# Reshaping a minibinder against a Secretin/TonB short N-terminal domain

A histidine stood near the end of a target helix, offering a ring that could both pack and hydrogen-bond, and nearby lay an open strand edge bearing a methionine. This was the site for a 63-residue minibinder against a Secretin/TonB short N-terminal domain-containing protein from Gammaproteobacteria. All structures and binding effects here were computed, and none should be taken as an experimental finding.

Target sequence: MWKLVFSAVLSSSLLLNGCAPSQTSSIPDLGGNCDKIASYNIDFKRFDEVAQQLVHATGCMIETDLSKYGHIQPHRIRGTMSIRQALRIAIQGTPLKIIHEEKNKITIGQQ

Starting binder: MIVKVKFRGKEIELDVSGARLYPYARDGKVSYYVVTEKGLIMDLDNFDEESKKLLIEILKKRQ

This is the structural model for those sequences.
């Protein structure tokens, strides 16, 4: 009889890259030096340079093998966050992983 | 060799056997960080002054 006219169904929502777990809301907070919030704008070419700046800023200790890993180019870090979050950002796209996390110490290595 | 030092207001025991001291420039002067044999990285500006002097004396004498 008449024309059906307007069925707009634009709901392709999306999926979901949002699924990319870009959120780090599960970062532990153990109430120590590694949980202190600081502001960073770090774009160094070497992980050893980043590690030194992070430990200076917070007093969090980093345990890693700098002779093996110090040359790795880290992801830039920009923003206000804990050193735990900063390290997770710095190692994105690198072979490095956080191996162990303590109140005042974070261990970085390769799986 | 384990030493007692004060790090950010808390006493810790630090194994300085095989540790090395690394200079860097900060604010127009020389600062240091230490890397222990196990790979623990700490900045000397985070120790109290007495502990910082002790670490410098021990580690620079060795290096």
């Amino acid at each position: 009889m008449w024309k059906l006219v307007f069925s707009a169904v634009l709901s392709s929502s999306l999926l979901l890259n949002g699924c990319a777990p870009s959120q780090t809301s599960s970062i532990p907070d153990l109430g120590g030096n590694c949980d202190k919030i600081a502001s960073y704008n770090i774009d160094f070419k070497r992980f050893d340079e980043v590690a030194q700046q992070l430990v200076h800023a917070t007093g969090c200790m980093i345990e890693t093998d700098l002779s093996k890993y110090g040359h790795i180019q880290p992801h830039r870090i920009r923003g206000t966050m804990s050193i735990r979050q900063a390290l997770r950002i710095a190692i994105q796209g690198t072979p490095l992983k956080i191996i162990h996390e303590e109140k005042n110490k974070i261990t970085i290595g390769q799986q | 060799m384990i030493v007692k030092v004060k790090f950010r207001g808390k006493e810790i025991e630090l194994d300085v056997s095989g540790a090395r001291l690394y200079p860097y420039a900060r604010d127009g002067k020389v600062s240091y960080y230490v890397v222990t044999e196990k790979g623990l990285i700490m900045d000397l500006d985070n120790f109290d002054e007495e502990s910082k002097k002790l670490l410098i004396e021990i580690l620079k004498k060795r290096q």

The binder's fifth strand ran along the target's strand edge, with binder Gly39 and Ile41 making backbone hydrogen bonds to target Thr64 and Ile62, respectively. Binder Phe7, Leu40 and Met42 gathered around target Met61, while binder Tyr24, Arg26, Tyr33 and Asp43 faced the target helix carrying Gln52, Val55 and His56.

## The sheet facing the target helix

The variant Ile12→Met/Tyr33→Phe/Leu59→Ile left predicted binding about level with the starting design, which remained the running best. Phe33, on the fourth strand, still lay against target Gln52, but binder Tyr24 lost hold of that glutamine. Met12 only grazed target Met61 and Asn104, and Ile59, in the binder's helix, stayed clear of the interface. New packing, including binder Leu14 against target Met61, may have offset the loss.

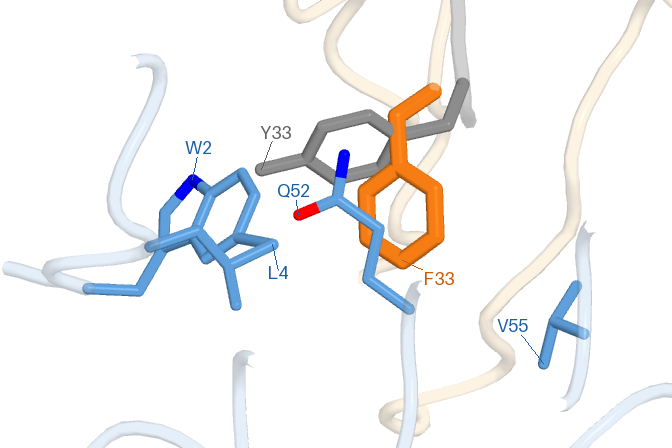
Tyr33→Phe, with the old binder laid onto the new pose, shows the old side chain in gray, the new in orange and target residues, including Gln52 and Val55, in blue. These views use one predicted model apiece and draw its polar contacts as dashes; the text counts only contacts that most of the models share.

Tyr33→Phe alone came out behind the starting design in the prediction. Without its hydroxyl, the ring touched target His56 as well as Gln52, but binder Tyr24 again gave up its hydrogen bond and packing with Gln52. The extra ring contact was perhaps a poor exchange for that polar interaction.

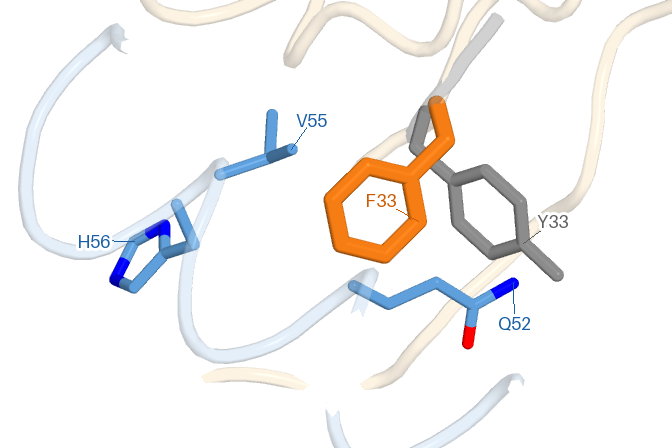
Tyr33→Phe is shown beside target Gln52, Val55 and His56.

With Arg8→Glu/Asp43→Lys/Asp45→Glu, computed binding went down sharply, and the binder could no longer be placed reliably. Arg8 had hydrogen-bonded from its loop to the backbone of target Thr58, Asp43 had bonded to target Gln52, and both aspartates had rested against target His56. Reversing two charges could have upset this arrangement, but no single edit could be blamed.

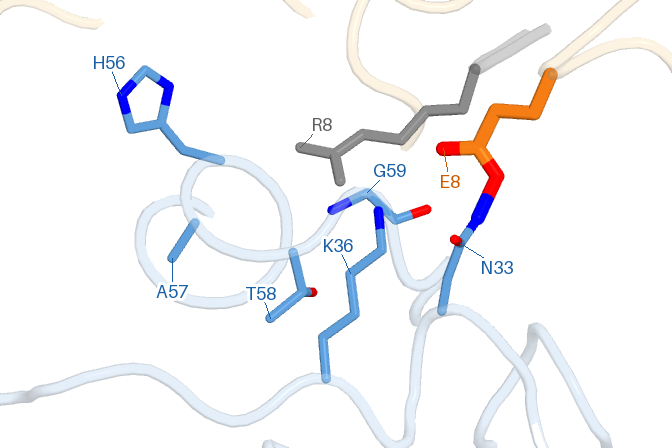
Arg8→Glu is shown with target residues including Lys36, Thr58 and Gly59.

Arg26→Leu/Ile41→Leu/Asp43→Ser was predicted to diminish binding greatly, leaving no trustworthy bound structure. The edits removed the side chains that had hydrogen-bonded to target His56 and Gln52, and moved the branch point of the one nestled among target Val55, Ile62 and Leu66. Either polar pairing or hydrophobic fit might have suffered.

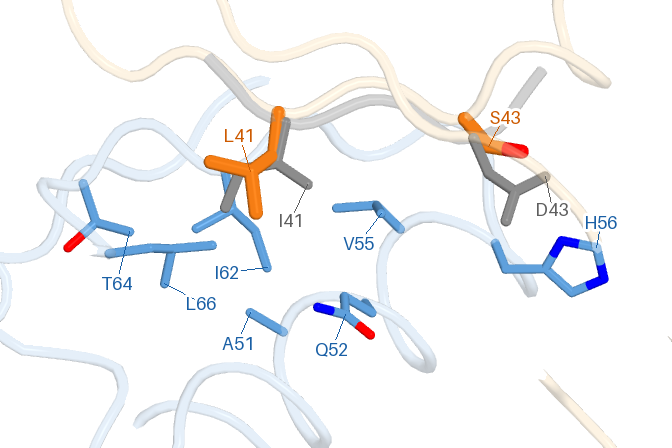
Ile41→Leu/Asp43→Ser is shown with target residues including Gln52, Val55, His56, Ile62 and Leu66.

## Around target Met61

Phe7→Leu/Lys29→Thr/Tyr33→Phe came out ahead in the prediction and became the running best. Leu7, on the first strand, kept the packing against target Gly59 and Met61 and added a backbone hydrogen bond to target Asn33. Phe33 reached target Val55, while position 29 remained out of contact. Binder Arg8 and Asn46 gained bonds to the backbone at the target helix's end, although Tyr24 and Asp43 lost theirs to target Gln52. Since Tyr33→Phe alone had been unfavorable, the gain presumably came from the other edits or from the combination.

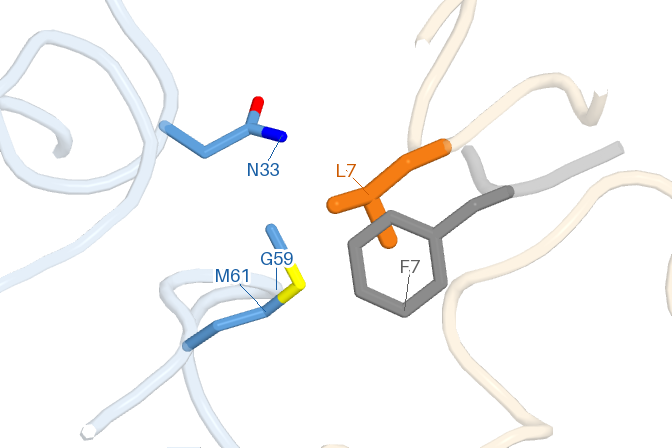
Phe7→Leu is shown beside target Asn33, Gly59 and Met61.

Leu40→His sent computed binding far below the new running best. On the pairing strand, leucine had spanned target Met61, Glu63 and Lys105. Histidine no longer reached the lysine, and binder Arg8 lost its bond to target Thr58. A flat, polar ring probably fitted the methionine and the carbon stems of its charged neighbors less well than a branched aliphatic group.

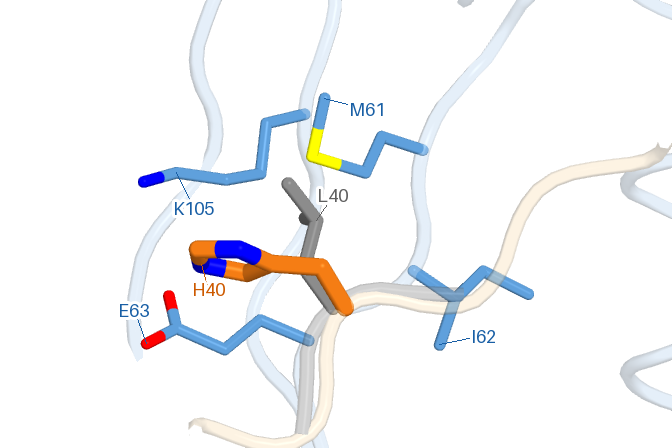
Leu40→His is shown against target Met61, Ile62, Glu63 and Lys105.

Ile12→Leu made no appreciable difference to predicted binding and was not kept. In the running best, this second-strand isoleucine leaned on target Met61, whereas leucine merely brushed it. That particular contact seemed to contribute little.

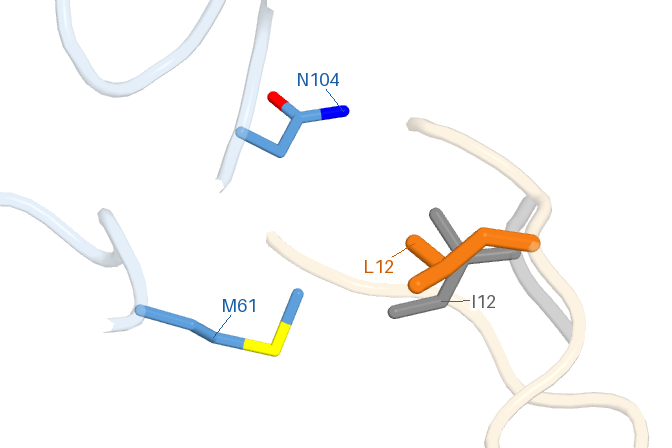
Ile12→Leu is shown near target Met61 and Asn104.

## Along the pairing strand

For Asp43→Asn, computed binding went down steeply. Both side chains lay against target Val55 and His56 and hydrogen-bonded to the histidine, so the local contacts did not explain the drop. Nearby, binder Asn46 traded a bond to the backbone of target His56 for one to Thr58, and binder Arg8 lost its own bond to Thr58. Replacing the carboxylate with an amide may have disturbed that network.

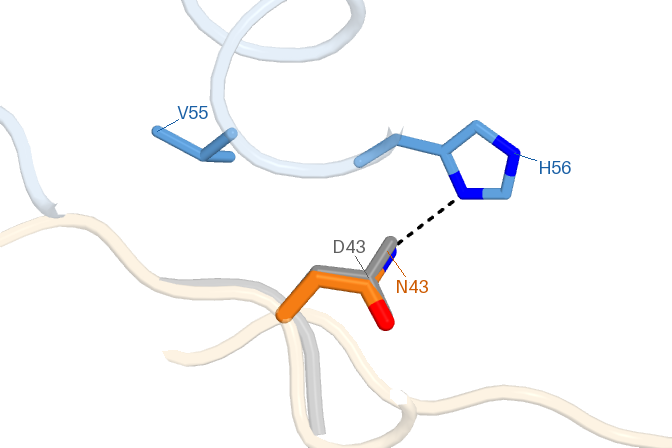
Asp43→Asn is shown next to target Val55 and His56.

Arg26→Val/Phe33→Glu/Gly39→Asn came out far behind in the prediction. Val26 still touched target His56, Asn39 preserved the backbone bond to target Thr64, and Glu33 gained a hydrogen bond to target Gln52. However, target Val55 lost its contacts with binder positions 33, 41 and 46. Putting a charge beside that hydrophobic side chain was a plausible cause, though it was never tested alone.

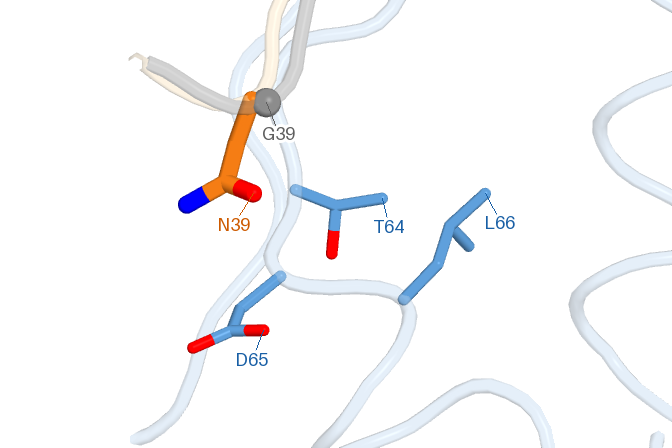
Gly39→Asn is shown with target Thr64, Asp65 and Leu66.

Tyr24→Gln/Asp43→Trp/Asn46→Lys left computed binding essentially unchanged, and the running best stood. All three positions lost their hydrogen bonds to the target helix, although Trp43 lay against target His56 and Lys46 against Gly59. Binder Arg8 shifted toward target Gly32 and Asn33. The broad indole surface or the relocated arginine may have compensated, and in this setting a negative charge at position 43 was evidently dispensable.

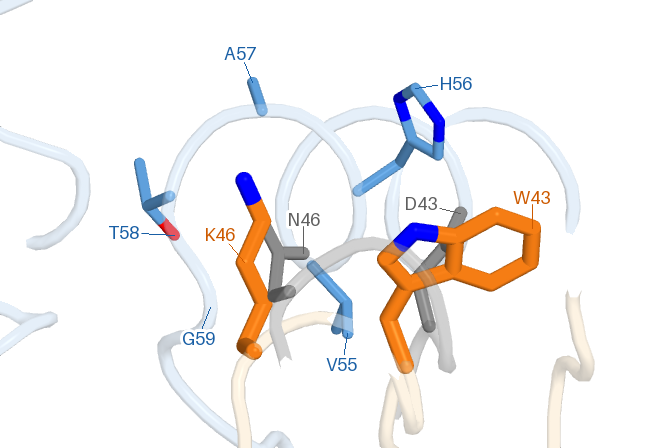
Asp43→Trp/Asn46→Lys is shown along target Val55 through Gly59.

Gly39→Phe was predicted to boost binding and was carried forward. The backbone bond to target Thor64 persisted, and the new ring settled against target Thr64 and Asp65, where glycine had offered no side chain. Covering this loop probably helped, as might a new bond from binder Arg8 to the backbone of target His56.

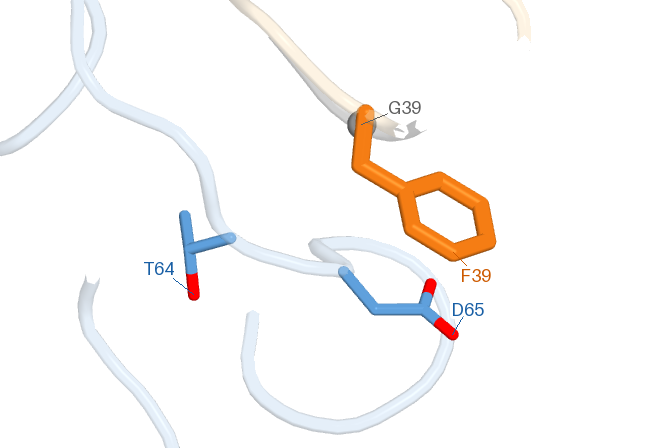
Gly39→Phe is shown beside target Thr64 and Asp65.

With Ile12→Met/Val34→Ile/Phe39→Gly, computed binding went up, making this variant the running best. Returning to glycine surrendered the ring's packing but kept the backbone bond. The longer, flexible Met12 reached target Asn104 as well as Met61, and binder Leu14 joined the cluster around Met61. Ile34 made no lasting target contact but could have acted within the binder. Better enclosure of Met61 was a possible explanation, although Met12 had also appeared in an earlier neutral variant and could not take sole credit.

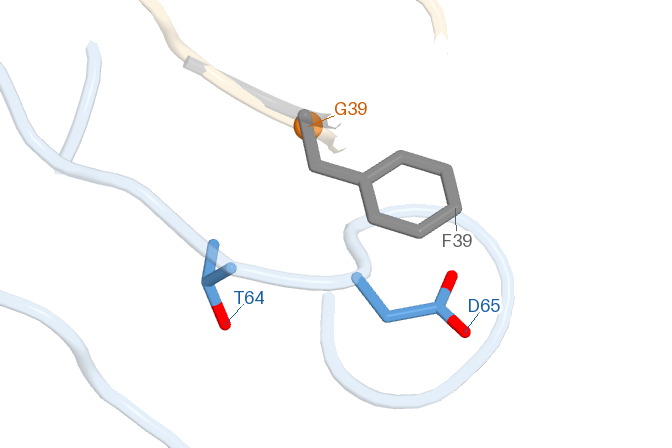
Phe39→Gly is shown beside target Thr64 and Asp65.

## The flanks of target Met61 and His56

Leu7→Ala/Lys10→Leu/Phe33→Tyr was predicted to diminish binding severely. Ala7 retained the backbone bond to target Asn33 but fell short of Met61. Leu10 touched target Asn33 in addition to Gly32, and Tyr33 stayed against target Gln52. A gap in the hydrophobic cover of Met61 seemed the likeliest cost, though the edits were not separated.

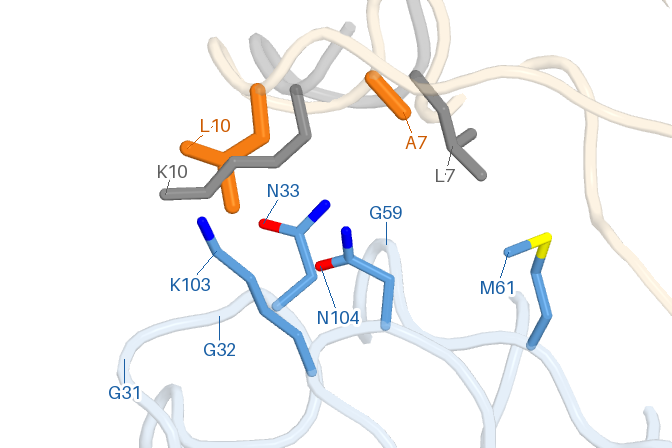
Leu7→Ala/Lys10→Leu is shown with target residues including Gly32, Asn33 and Met61.

Arg26→Pro came out behind the running best in the prediction. The third-strand arginine had lain against target His56, whereas proline made no lasting contact, and binder Tyr24 and Asn46 also lost their hydrogen bonds to that residue. Proline lacks a backbone amide hydrogen and fits poorly in most strands, so it may have distorted the sheet facing the histidine.

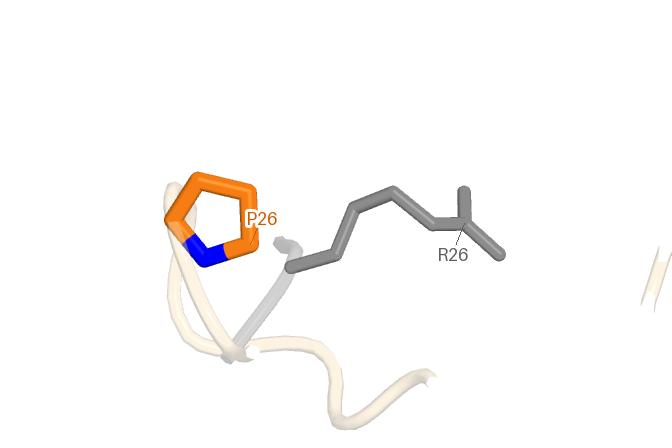
Arg26→Pro is shown with the old binder laid onto the new pose and no target residue near enough to draw.

Tyr24→Ala/Lys38→Arg/Asp43→Asn drove computed binding far down. Arg38 formed a salt bridge with target Glu63, which the loop lysine had only skimmed, but it also approached the like charge of target Lys105. Positions 24 and 43 both stopped hydrogen-bonding to target His56. The result agreed with the earlier cost of Asp43→Asn alone, although the other edits may have contributed.

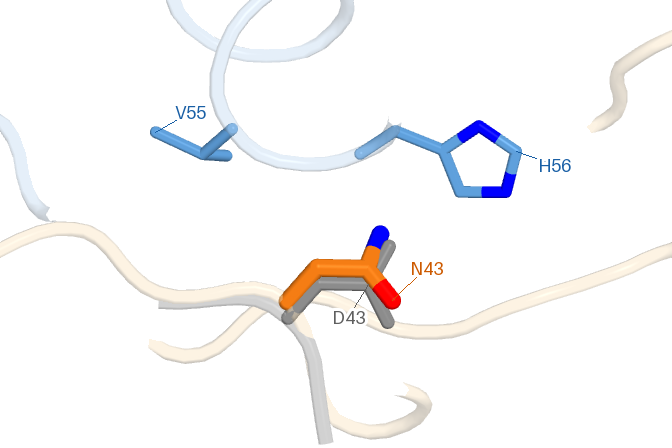
Asp43→Asn is shown facing target Val55 and His56.

Tyr24→Ala/Phe33→Ile/Leu40→Phe fell far behind in the prediction. Ile33 spread across target Gln52, Val55 and His56, but Ala24 could not replace the tyrosine's hydrogen bond to His56, and binder Leu7 and Arg8 lost hydrogen bonds too. Phe40 missed target Lys105, just as histidine had, suggesting that rings suited this position poorly whatever their polarity.

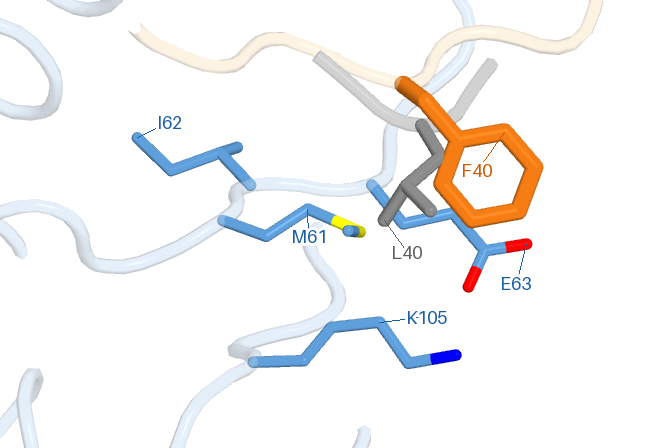
Leu40→Phe is shown against target Met61, Ile62, Glu63 and Lys105.

## The whole interface

The best design carried Phe7→Leu/Ile12→Met/Lys29→Thr/Tyr33→Phe/Val34→Ile. It came out far ahead of the start in predicted binding, with a confidently modelled interface.

Final binder: MIVKVKLRGKEMELDVSGARLYPYARDGTVSYFIVTEKGLIMDLDNFDEESKKLLIEILKKRQ

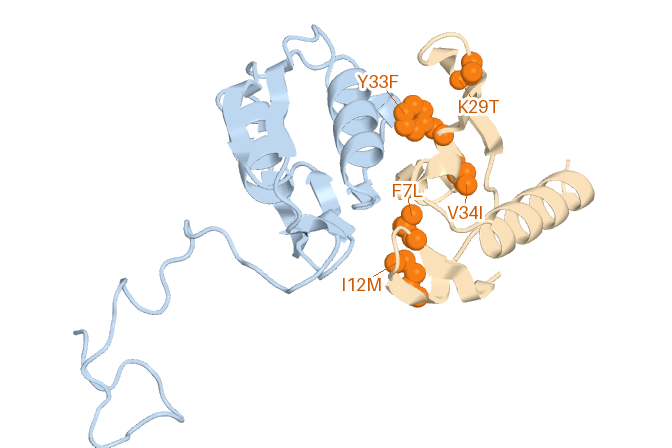
The final complex is shown with the target in pale blue, the binder in pale orange and side chains that differ from the start as orange spheres.

The predictions favored a binder that paired its backbone with the target's strand edge through positions 39 and 41, with Ile41 against target Val55 and Leu66. Position 39 accepted glycine, and phenylalanine did better in the only direct comparison. Around target Met61, the favored cover was nonaromatic and hydrophobic: binder Leu7, Met12, Leu14, Leu40 and Met42, with Leu40 also reaching target Lys105.

At target His56, the predictions favored a largely polar surround, with binder Tyr24 and Asp43 hydrogen-bonding to the histidine, Arg26 lying against it, and Arg8 and Asn46 holding the helix's backbone. Phenylalanine at position 33 covered target Gln52, but came out ahead only alongside other edits. The clearest things to avoid were histidine at binder position 40, asparagine at 43 and proline at 26. Combined edits also cast doubt on alanine at 7 or 24, glutamate at 33 and phenylalanine at 40.